# Editing a minibinder against the GTPase Der

A tyrosine on one helix of the target is the landmark of this binding site, with a proline and an isoleucine to one side and glutamates to the other. The target is the EngA-type G domain of the GTPase Der from Caldicellulosiruptor saccharolyticus. All structures and binding effects described here come from computation rather than experiment.

Target sequence: PTVAIVGRPNVGKSTLFNRLIGERRAIVDDTPGITRDRIVGETEWRGITFNVIDTGGIEPYSEDIILKQMRRQAQFAIDMSDVIIFMVDGKTGLTDADREVANMLRVSKKPIVLAVNKIDNISEQPIIYEFYELGLSDPIPMSAEHGSGVGDVLDAVVSYFDKVG

Starting binder: SRRARFIRKLRRLFRRFRRRHGRSADPAQRELLQVYDRVEADFGAGRDPAFKRDAAALVRLLRQNLDNPPIREVFESLVRD

In silico complex, binder last:
């Protein structure tokens, strides 16, 4: 199974990716002369092994460019992954780009795990209710920086995998 | 439960807010009270989809009106541990 992470710049995608993969990188594109910076890492959760795709991208400075980049990431994730983690920023709240990408993801019918990052106290953070607006799966609070809630996100991710022998 | 704790916190904050600002002519403060009343009604009636929708609207209204001091106070108290 393959999992992709989608979200705005600076939402914490790289932090989550590095936490999940750590030192378990399985595949790196390193073609001399022509390099595509696409990294696939292998990880495991509760005995289930899966790949995580880094969707890449730059840190744009305009909302127009941000939306175009997010749309591209979302389409790539729809095409290439089995489950998508849609990562949103719990401190800043929902953006118009988040809403538009959520619509793309919802129409795709692909399994979506909605992760609300940057939540310091995941047990009592009522701000997550804002994210029900997206009409996706139930929002799951987490902190990629501290690791809190990451297990809950992974539990949801693996719950979408078919049993594979 | 997380929902029950959320509602208890809202009740405390909005009891204070209504006491201080329940007669306000400020459109944002009036809308906030109306949305809160819907959240409370949804919770009491066990209407899960409506509760989620109205709770999202409530948090959004709070976040959209942080230039309004009474509303900012509610939001800051809501997100405080």
């Amino acid at each position: 199974p393959t999992v992709a992470i989608v979200g705005r710049p600076n939402v914490g995608k790289s932090t989550l990716f590095n936490r999940l993969i750590g030192e378990r990188r399985a595949i790196v594109d390193d073609t001399p002369g022509i390099t595509r910076d696409r990294i696939v890492g292998e990880t495991e959760w509760r005995g289930i092994t899966f790949n995580v795709i880094d969707t890449g991208g730059i840190e744009p400075y305009s909302e127009d460019i941000i939306l175009k980049q997010m749309r591209r990431q979302a389409q790539f994730a729809i095409d290439m992954s089995d489950v998508i983690i849609f990562m949103v920023d719990g401190k800043t709240g929902l953006t118009d780009a988040d809403r538009e990408v959520a619509n793309m993801l919802r129409v795709s019918k692909k399994p979506i795990v909605l992760a609300v990052n940057k939540i310091d106290n995941i047990s009592e953070q009522p701000i997550i209710y804002e994210f029900y607006e997206l009409g996706l799966s139930d929002p799951i609070p987490m902190s990629a920086e501290h690791g809190s809630g990451v297990g809950d996100v992974l539990d949801a991710v693996v719950s979408y995998f078919d049993k594979v022998g | 439960s997380r929902r029950a704790r959320f509602i208890r916190k809202l009740r405390r904050l909005f009891r204070r807010f209504r006491r201080r600002h329940g007669r306000s002519a400020d459109p944002a403060q009036r809308e906030l009270l109306q949305v809160y009343d819907r959240v409370e009604a949804d919770f009491g009636a066990g209407r899960d989809p409506a509760f989620k929708r109205d709770a999202a609207a409530l948090v959004r209204l709070l976040r959209q009106n942080l230039d309004n001091p009474p509303i900012r106070e509610v939001f800051e108290s809501l997100v405080r541990d």

The tyrosine is target Tyr129, and the binder meets it with Phe6 from helix 1 and Ala55 from helix 3. Binder Phe6, Val59, Phe75 and Leu78 cover target Pro126 and Ile127, while Lys52, Arg60 and Arg63 form salt bridges with target Asp138, Glu133 and Glu130, respectively. Edits are always to the 81-residue binder, so any residue numbered above 81 is the target's. Each variant is made from the running best and compared with it.

## Arg2 to Gln

Changing Arg2 to Gln is predicted to be harmless. In helix 1, the arginine only grazes target Ile128, Tyr129 and Pro141, and the glutamine brushes Ser123, Ile128 and Tyr129 just as lightly. Little seems to depend on the charge in this pose. The starting design remains the running best.

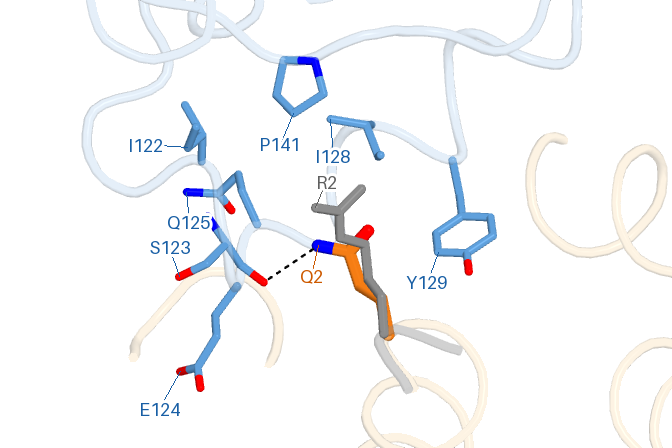
Arg2 to Gln near target Ile128, Tyr129 and Pro141, with the old side chain gray, the new one orange and target residues blue. Each close-up shows one of several predicted models, with close polar atoms joined by dashes; the discussion ignores those that don't recur across predictions.

## Asp81 to Glu

With Asp81 changed to Glu, the design ranks about the same. This terminal residue goes from grazing target Asn121 to making a backbone hydrogen bond with it, and binder Arg5 bonds to the backbone of Ser123. Such peripheral bonds may gain little over bonds to water. The edit is not kept.

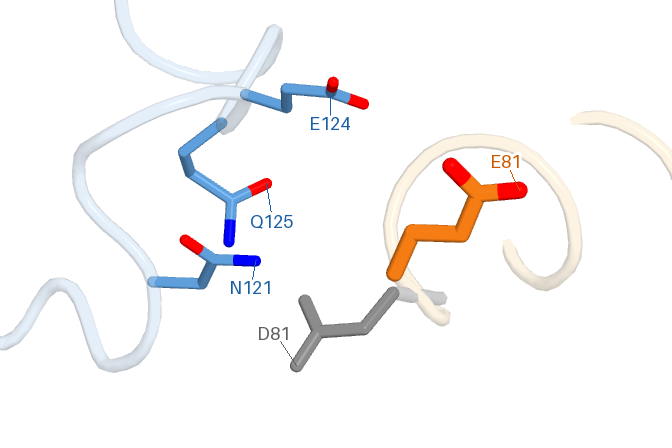
Asp81 to Glu beside target Asn121, Glu124 and Gln125.

## Arg63 to Asn

Arg63 to Asn is predicted to be very harmful. From helix 3, the arginine pairs with target Glu130, lies against Gly93 and donates hydrogen bonds to the backbone of Gly90 and Lys91. Asparagine is short and neutral, so it probably cannot link that helix and loop. The variant has no reliable docked arrangement and is discarded.

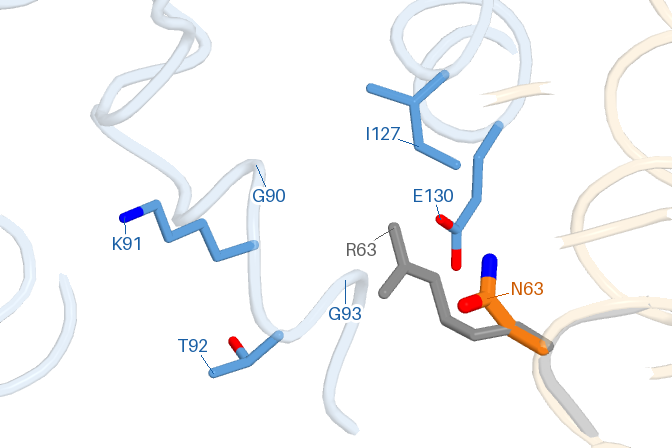
Arg63 to Asn, overlaid on the earlier pose, with target Gly90, Lys91, Gly93 and Glu130.

## Lys52 to His, Ala56 to Val and Val79 to Thr

Combining Lys52 to His, Ala56 to Val and Val79 to Thr ranks far worse, and the binder cannot be placed with confidence. Histidine probably forfeits the salt bridge to target Asp138, and valine adds bulk where alanine fits against Glu130 and Glu133. Val79 has only a faint contact with Ile127 to lose. The edits cannot be judged separately, and none is kept.

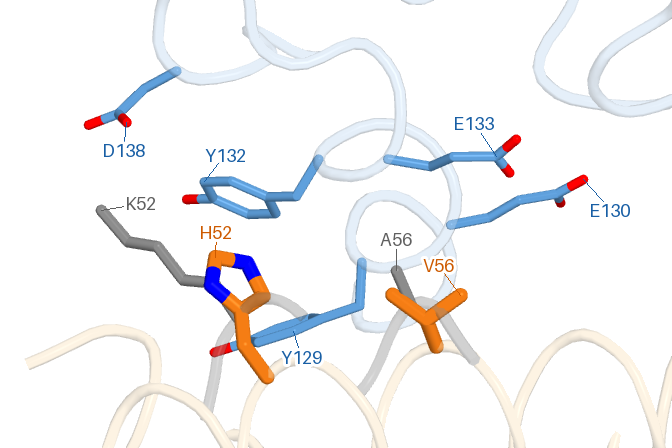
Ala56 to Val and Lys52 to His near target Glu130, Tyr132, Glu133 and Asp138.

## Val59 to Phe

When Val59 becomes Phe, the modelled interface improves greatly. Valine, in helix 3, rests on target Ile127 and Glu130; the ring also reaches Pro126 and Tyr129, plausibly burying more nonpolar surface. Nearby contacts adjust: binder Arg2 settles on Pro141 and Lys9 bonds to the backbone of Ser123, while Arg63 loses its bond to Lys91. This variant becomes the running best.

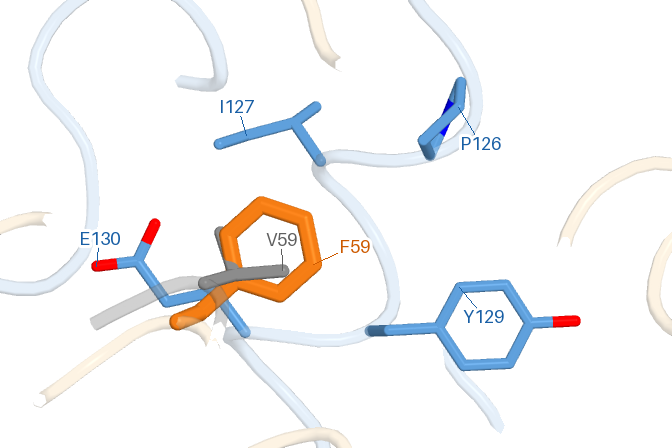
Val59 to Phe among target Pro126, Ile127, Tyr129 and Glu130.

## Ser1 to Gly, Arg3 to His and Phe59 to Val

Together, Ser1 to Gly, Arg3 to His and Phe59 to Val are predicted to be neutral. Position 59 now packs only against target Glu130, but His3 lies on Tyr129 and hydrogen-bonds to it, where arginine hardly made contact. Position 1 stays clear of the target. A gain in helix 1 may offset the missing phenyl ring. The running best is unchanged.

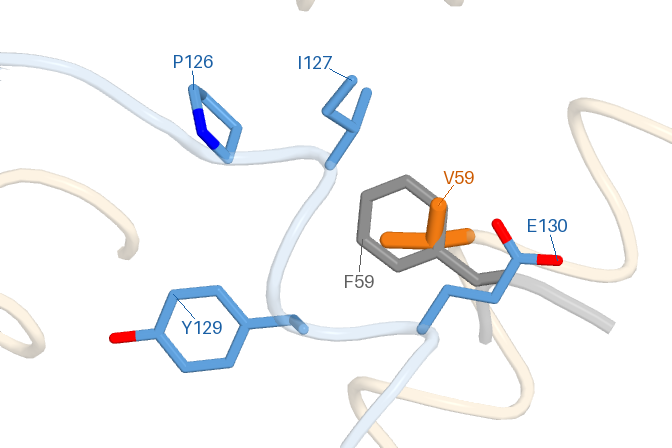
Phe59 to Val beside target Pro126, Ile127, Tyr129 and Glu130.

## Lys52 to Tyr, Ala56 to Tyr and Arg60 to His

The variant with Lys52 to Tyr, Ala56 to Tyr and Arg60 to His ranks far worse, with no dependable pose. It removes the lysine and arginine that pair with target Asp138 and Glu133, and puts a large ring where alanine meets Tyr132 and Glu133. Lost charge pairing, crowding or both could be responsible. The edits are dropped.

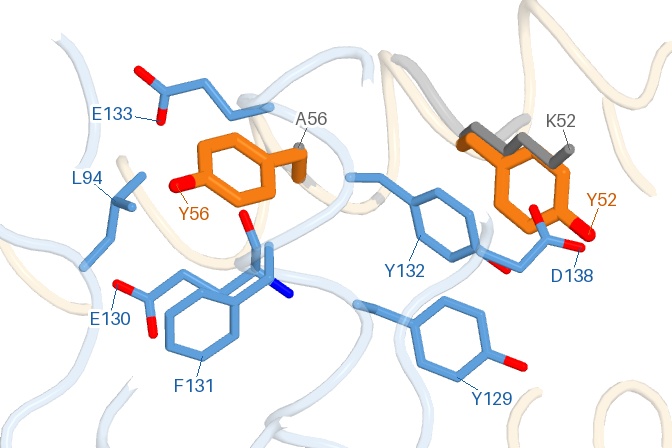
Ala56 to Tyr and Lys52 to Tyr, overlaid on the earlier pose, with target Tyr132, Glu133 and Asp138.

## Phe6 to Val, Phe59 to Tyr and Val79 to His

With Phe6 to Val, Phe59 to Tyr and Val79 to His, the modelled interface deteriorates sharply. The binder shifts. Val6 keeps target Tyr129 but loses Pro126, Tyr59 loses Glu130, and His79 leaves Ile127 for Pro126 and the backbone of Ser123. A smaller side chain and two more polar ones may disturb the nonpolar packing, though their shares are unknown. None carries forward.

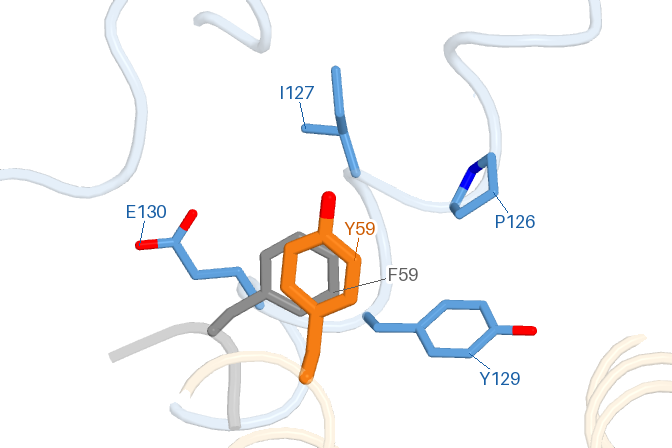
Phe59 to Tyr among target Pro126, Ile127, Tyr129 and Glu130.

## Arg3 to Gln, Lys9 to Arg and Ala57 to Arg

Arg3 to Gln, Lys9 to Arg and Ala57 to Arg leave the ranking essentially unchanged. Gln3 skims target Tyr129 as arginine does, position 9 trades a bond to the Ser123 backbone for packing on Pro126, and position 57 has no lasting contact either way. These look like minor exchanges at the rim, and they are not kept.

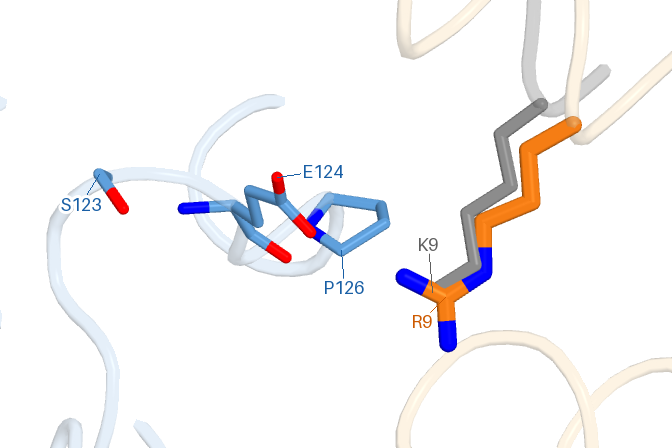
Lys9 to Arg near target Ser123, Glu124 and Pro126.

## Phe59 to Trp, Arg63 to His and Val79 to Arg

The set of Phe59 to Trp, Arg63 to His and Val79 to Arg is predicted to be harmful. In a shifted pose, Trp59 leaves target Pro126 and Ile127 and extends toward Tyr132 and Glu133. His63 bonds to Glu133, while Arg79 takes over the salt bridge to Glu130. The new contacts apparently fail to make up for the lost nonpolar packing, and the running best stands.

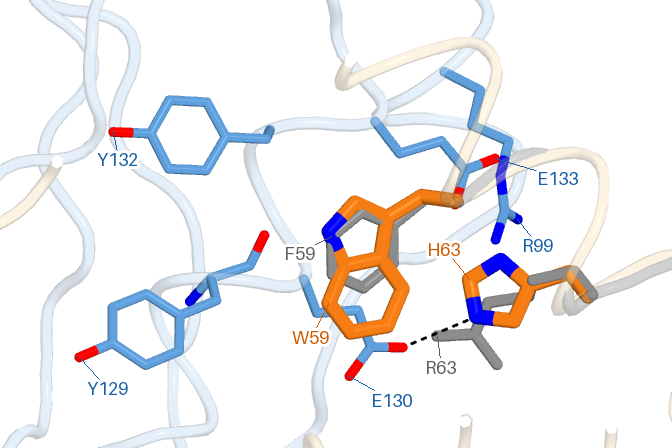
Phe59 to Trp and Arg63 to His, with the old binder overlaid on the new pose, near target Tyr129, Glu130, Tyr132 and Glu133.

## Arg3 to His

On its own, Arg3 to His is predicted to be helpful. A glancing contact with target Tyr129 becomes packing plus hydrogen bonding, including a backbone bond, and binder Arg2 comes to rest on Ile128. A compact, polar ring seems to suit the tyrosine better than flexible arginine or glutamine. It also supports the idea that His3 earlier offset the loss of Phe59. This variant is the new running best.

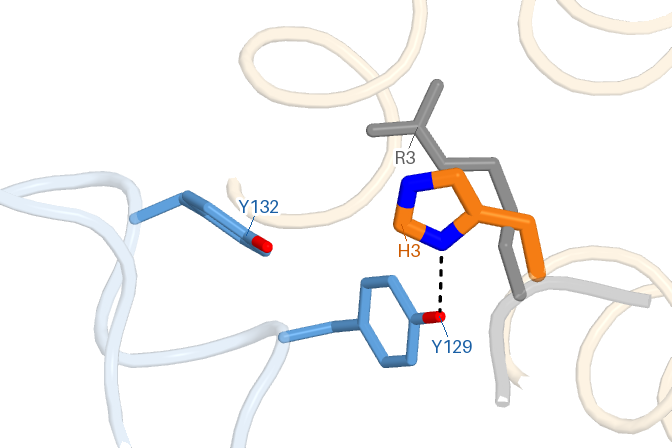
Arg3 to His beside target Tyr129 and Tyr132.

## Arg16 to Ala, Ala55 to Ser and Phe59 to Val

Making Arg16 to Ala, Ala55 to Ser and Phe59 to Val together improves the modelled interface. Position 16 remains away from the target, and Ser55 lies on Tyr129 as alanine does. Val59 gives up Pro126 and Tyr129, but binder Ala56 regains Glu130, and Arg63 again bonds to the backbone of Gly90 and Lys91.

The smaller residue may let helix 3 sit closer, with His3 now covering the tyrosine. No single edit can be credited, but the advantage of Phe59 appears to depend on its surroundings. All three edits enter the running best.

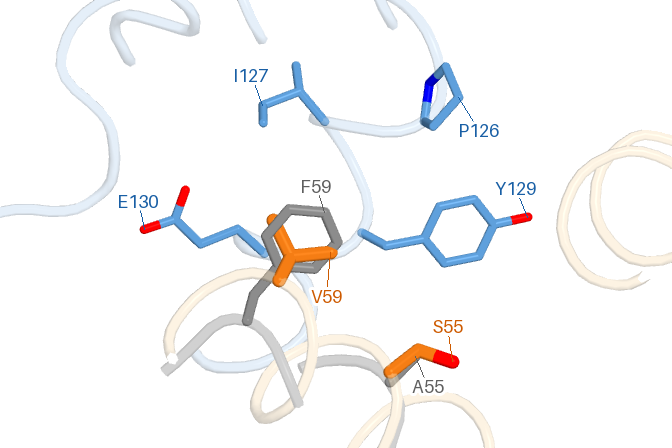
Phe59 to Val and Ala55 to Ser near target Pro126, Ile127, Tyr129 and Glu130.

## His3 to Tyr, Arg63 to Trp and Asp81 to His

His3 to Tyr, Arg63 to Trp and Asp81 to His together rank far worse, and no trustworthy pose emerges. Tryptophan cannot reproduce the salt bridge to target Glu130 and is poorly shaped to match arginine's bonds to the loop. That fits the asparagine result, although replacing His3 on Tyr129 may also matter. Asp81 only brushes Ser123. The variant is set aside.

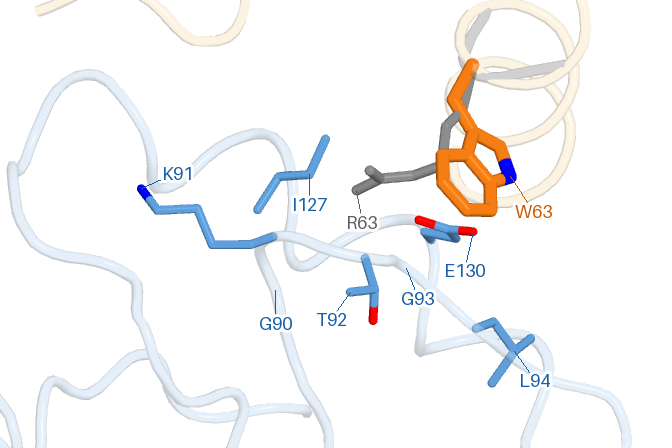
Arg63 to Trp, overlaid on the earlier pose, with target Gly90, Lys91, Ile127 and Glu130.

## Arg60 to Leu

Arg60 to Leu is predicted to be harmless. The arginine in helix 3 pairs with target Glu133 but also sits near the like charge of Arg99. Leucine removes both interactions and packs against Leu94, Glu130 and Glu133, so gains and losses plausibly cancel. The running best retains Arg60.

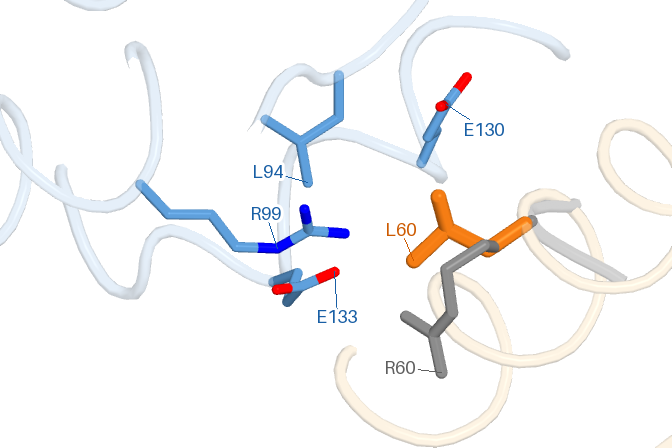
Arg60 to Leu among target Leu94, Arg99, Glu130 and Glu133.

## Arg2 to Val, Lys52 to Glu and Leu78 to Phe

The modelled interface deteriorates greatly with Arg2 to Val, Lys52 to Glu and Leu78 to Phe. Glu52 still touches target Tyr132 but now faces Asp138 with a like charge. Val2 loses Ile128 and Pro141, and backbone bonds from positions 2 and 3 to Tyr129 disappear. Phe78 adds contact with Ile127. Charge repulsion is a likely contributor, though it is not isolated. None of the edits is kept.

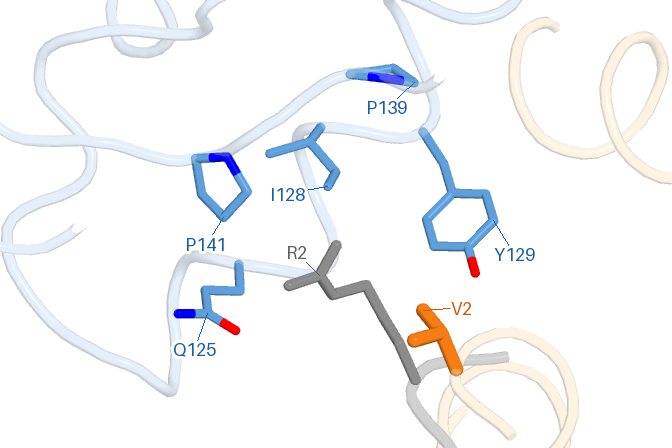
Arg2 to Val near target Ile128, Tyr129 and Pro141.

## Ala56 to Val

Alone, Ala56 to Val ranks far worse. Alanine nestles against target Glu130, Tyr132 and Glu133. Valine loses Glu130, and binder Arg63 loses its bonds to Gly90 and Lys91. The branched side chain probably props helix 3 away from the target, which would also fit the earlier variants with Val or Tyr here. Alanine stays.

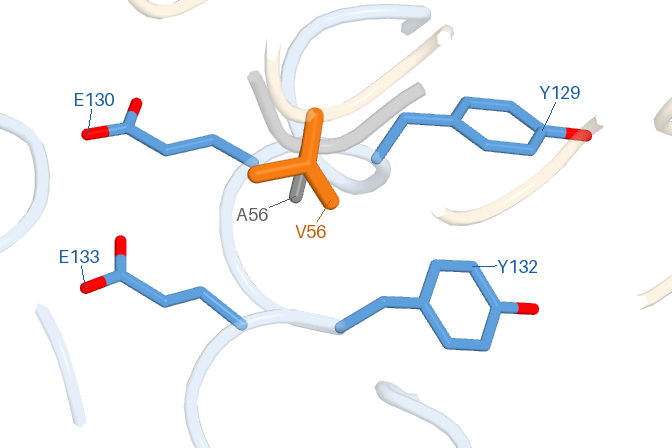
Ala56 to Val against target Glu130, Tyr132 and Glu133.

## What the predictions favor

The overall best design carries Arg3 to His, Arg16 to Ala and Ala55 to Ser, with position 59 back at valine. It ranks far better than the start, and its interface is predicted with confidence.

Final binder: SRHARFIRKLRRLFRAFRRRHGRSADPAQRELLQVYDRVEADFGAGRDPAFKRDSAALVRLLRQNLDNPPIREVFESLVRD

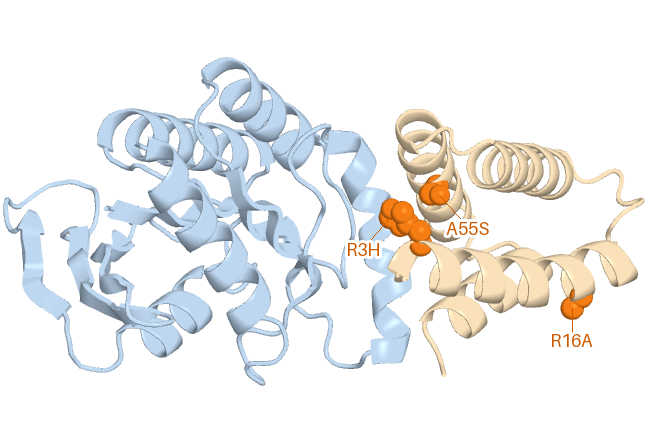
The final complex, with the target pale blue, the binder pale orange and side chains that differ from the start shown as orange spheres.

The predictions favor surrounding target Tyr129 with a histidine at binder position 3, aromatic Phe6 and Phe51, and a small residue at 55. Target Pro126 and Ile127 suit a nonpolar cover from Phe6, Val59, Phe75, Leu78 and Val79. Position 59 accepts Val or Phe depending on its neighbors, whereas Tyr and Trp appear only in poorer combinations with shifted poses.

The clearest preferences lie in helix 3: alanine at 56, where the helices approach closely, and arginine at 63, joining target Glu130 to the loop backbone at Gly90 and Lys91. Lysine at 52 also seems favored opposite Asp138, though it is never edited alone. The salt bridge at 60 can be traded for nonpolar packing, and the chain ends tolerate modest edits. The changes to avoid are added bulk at 56, loss of the long cationic side chain at 63 and, probably, a negative charge facing Asp138.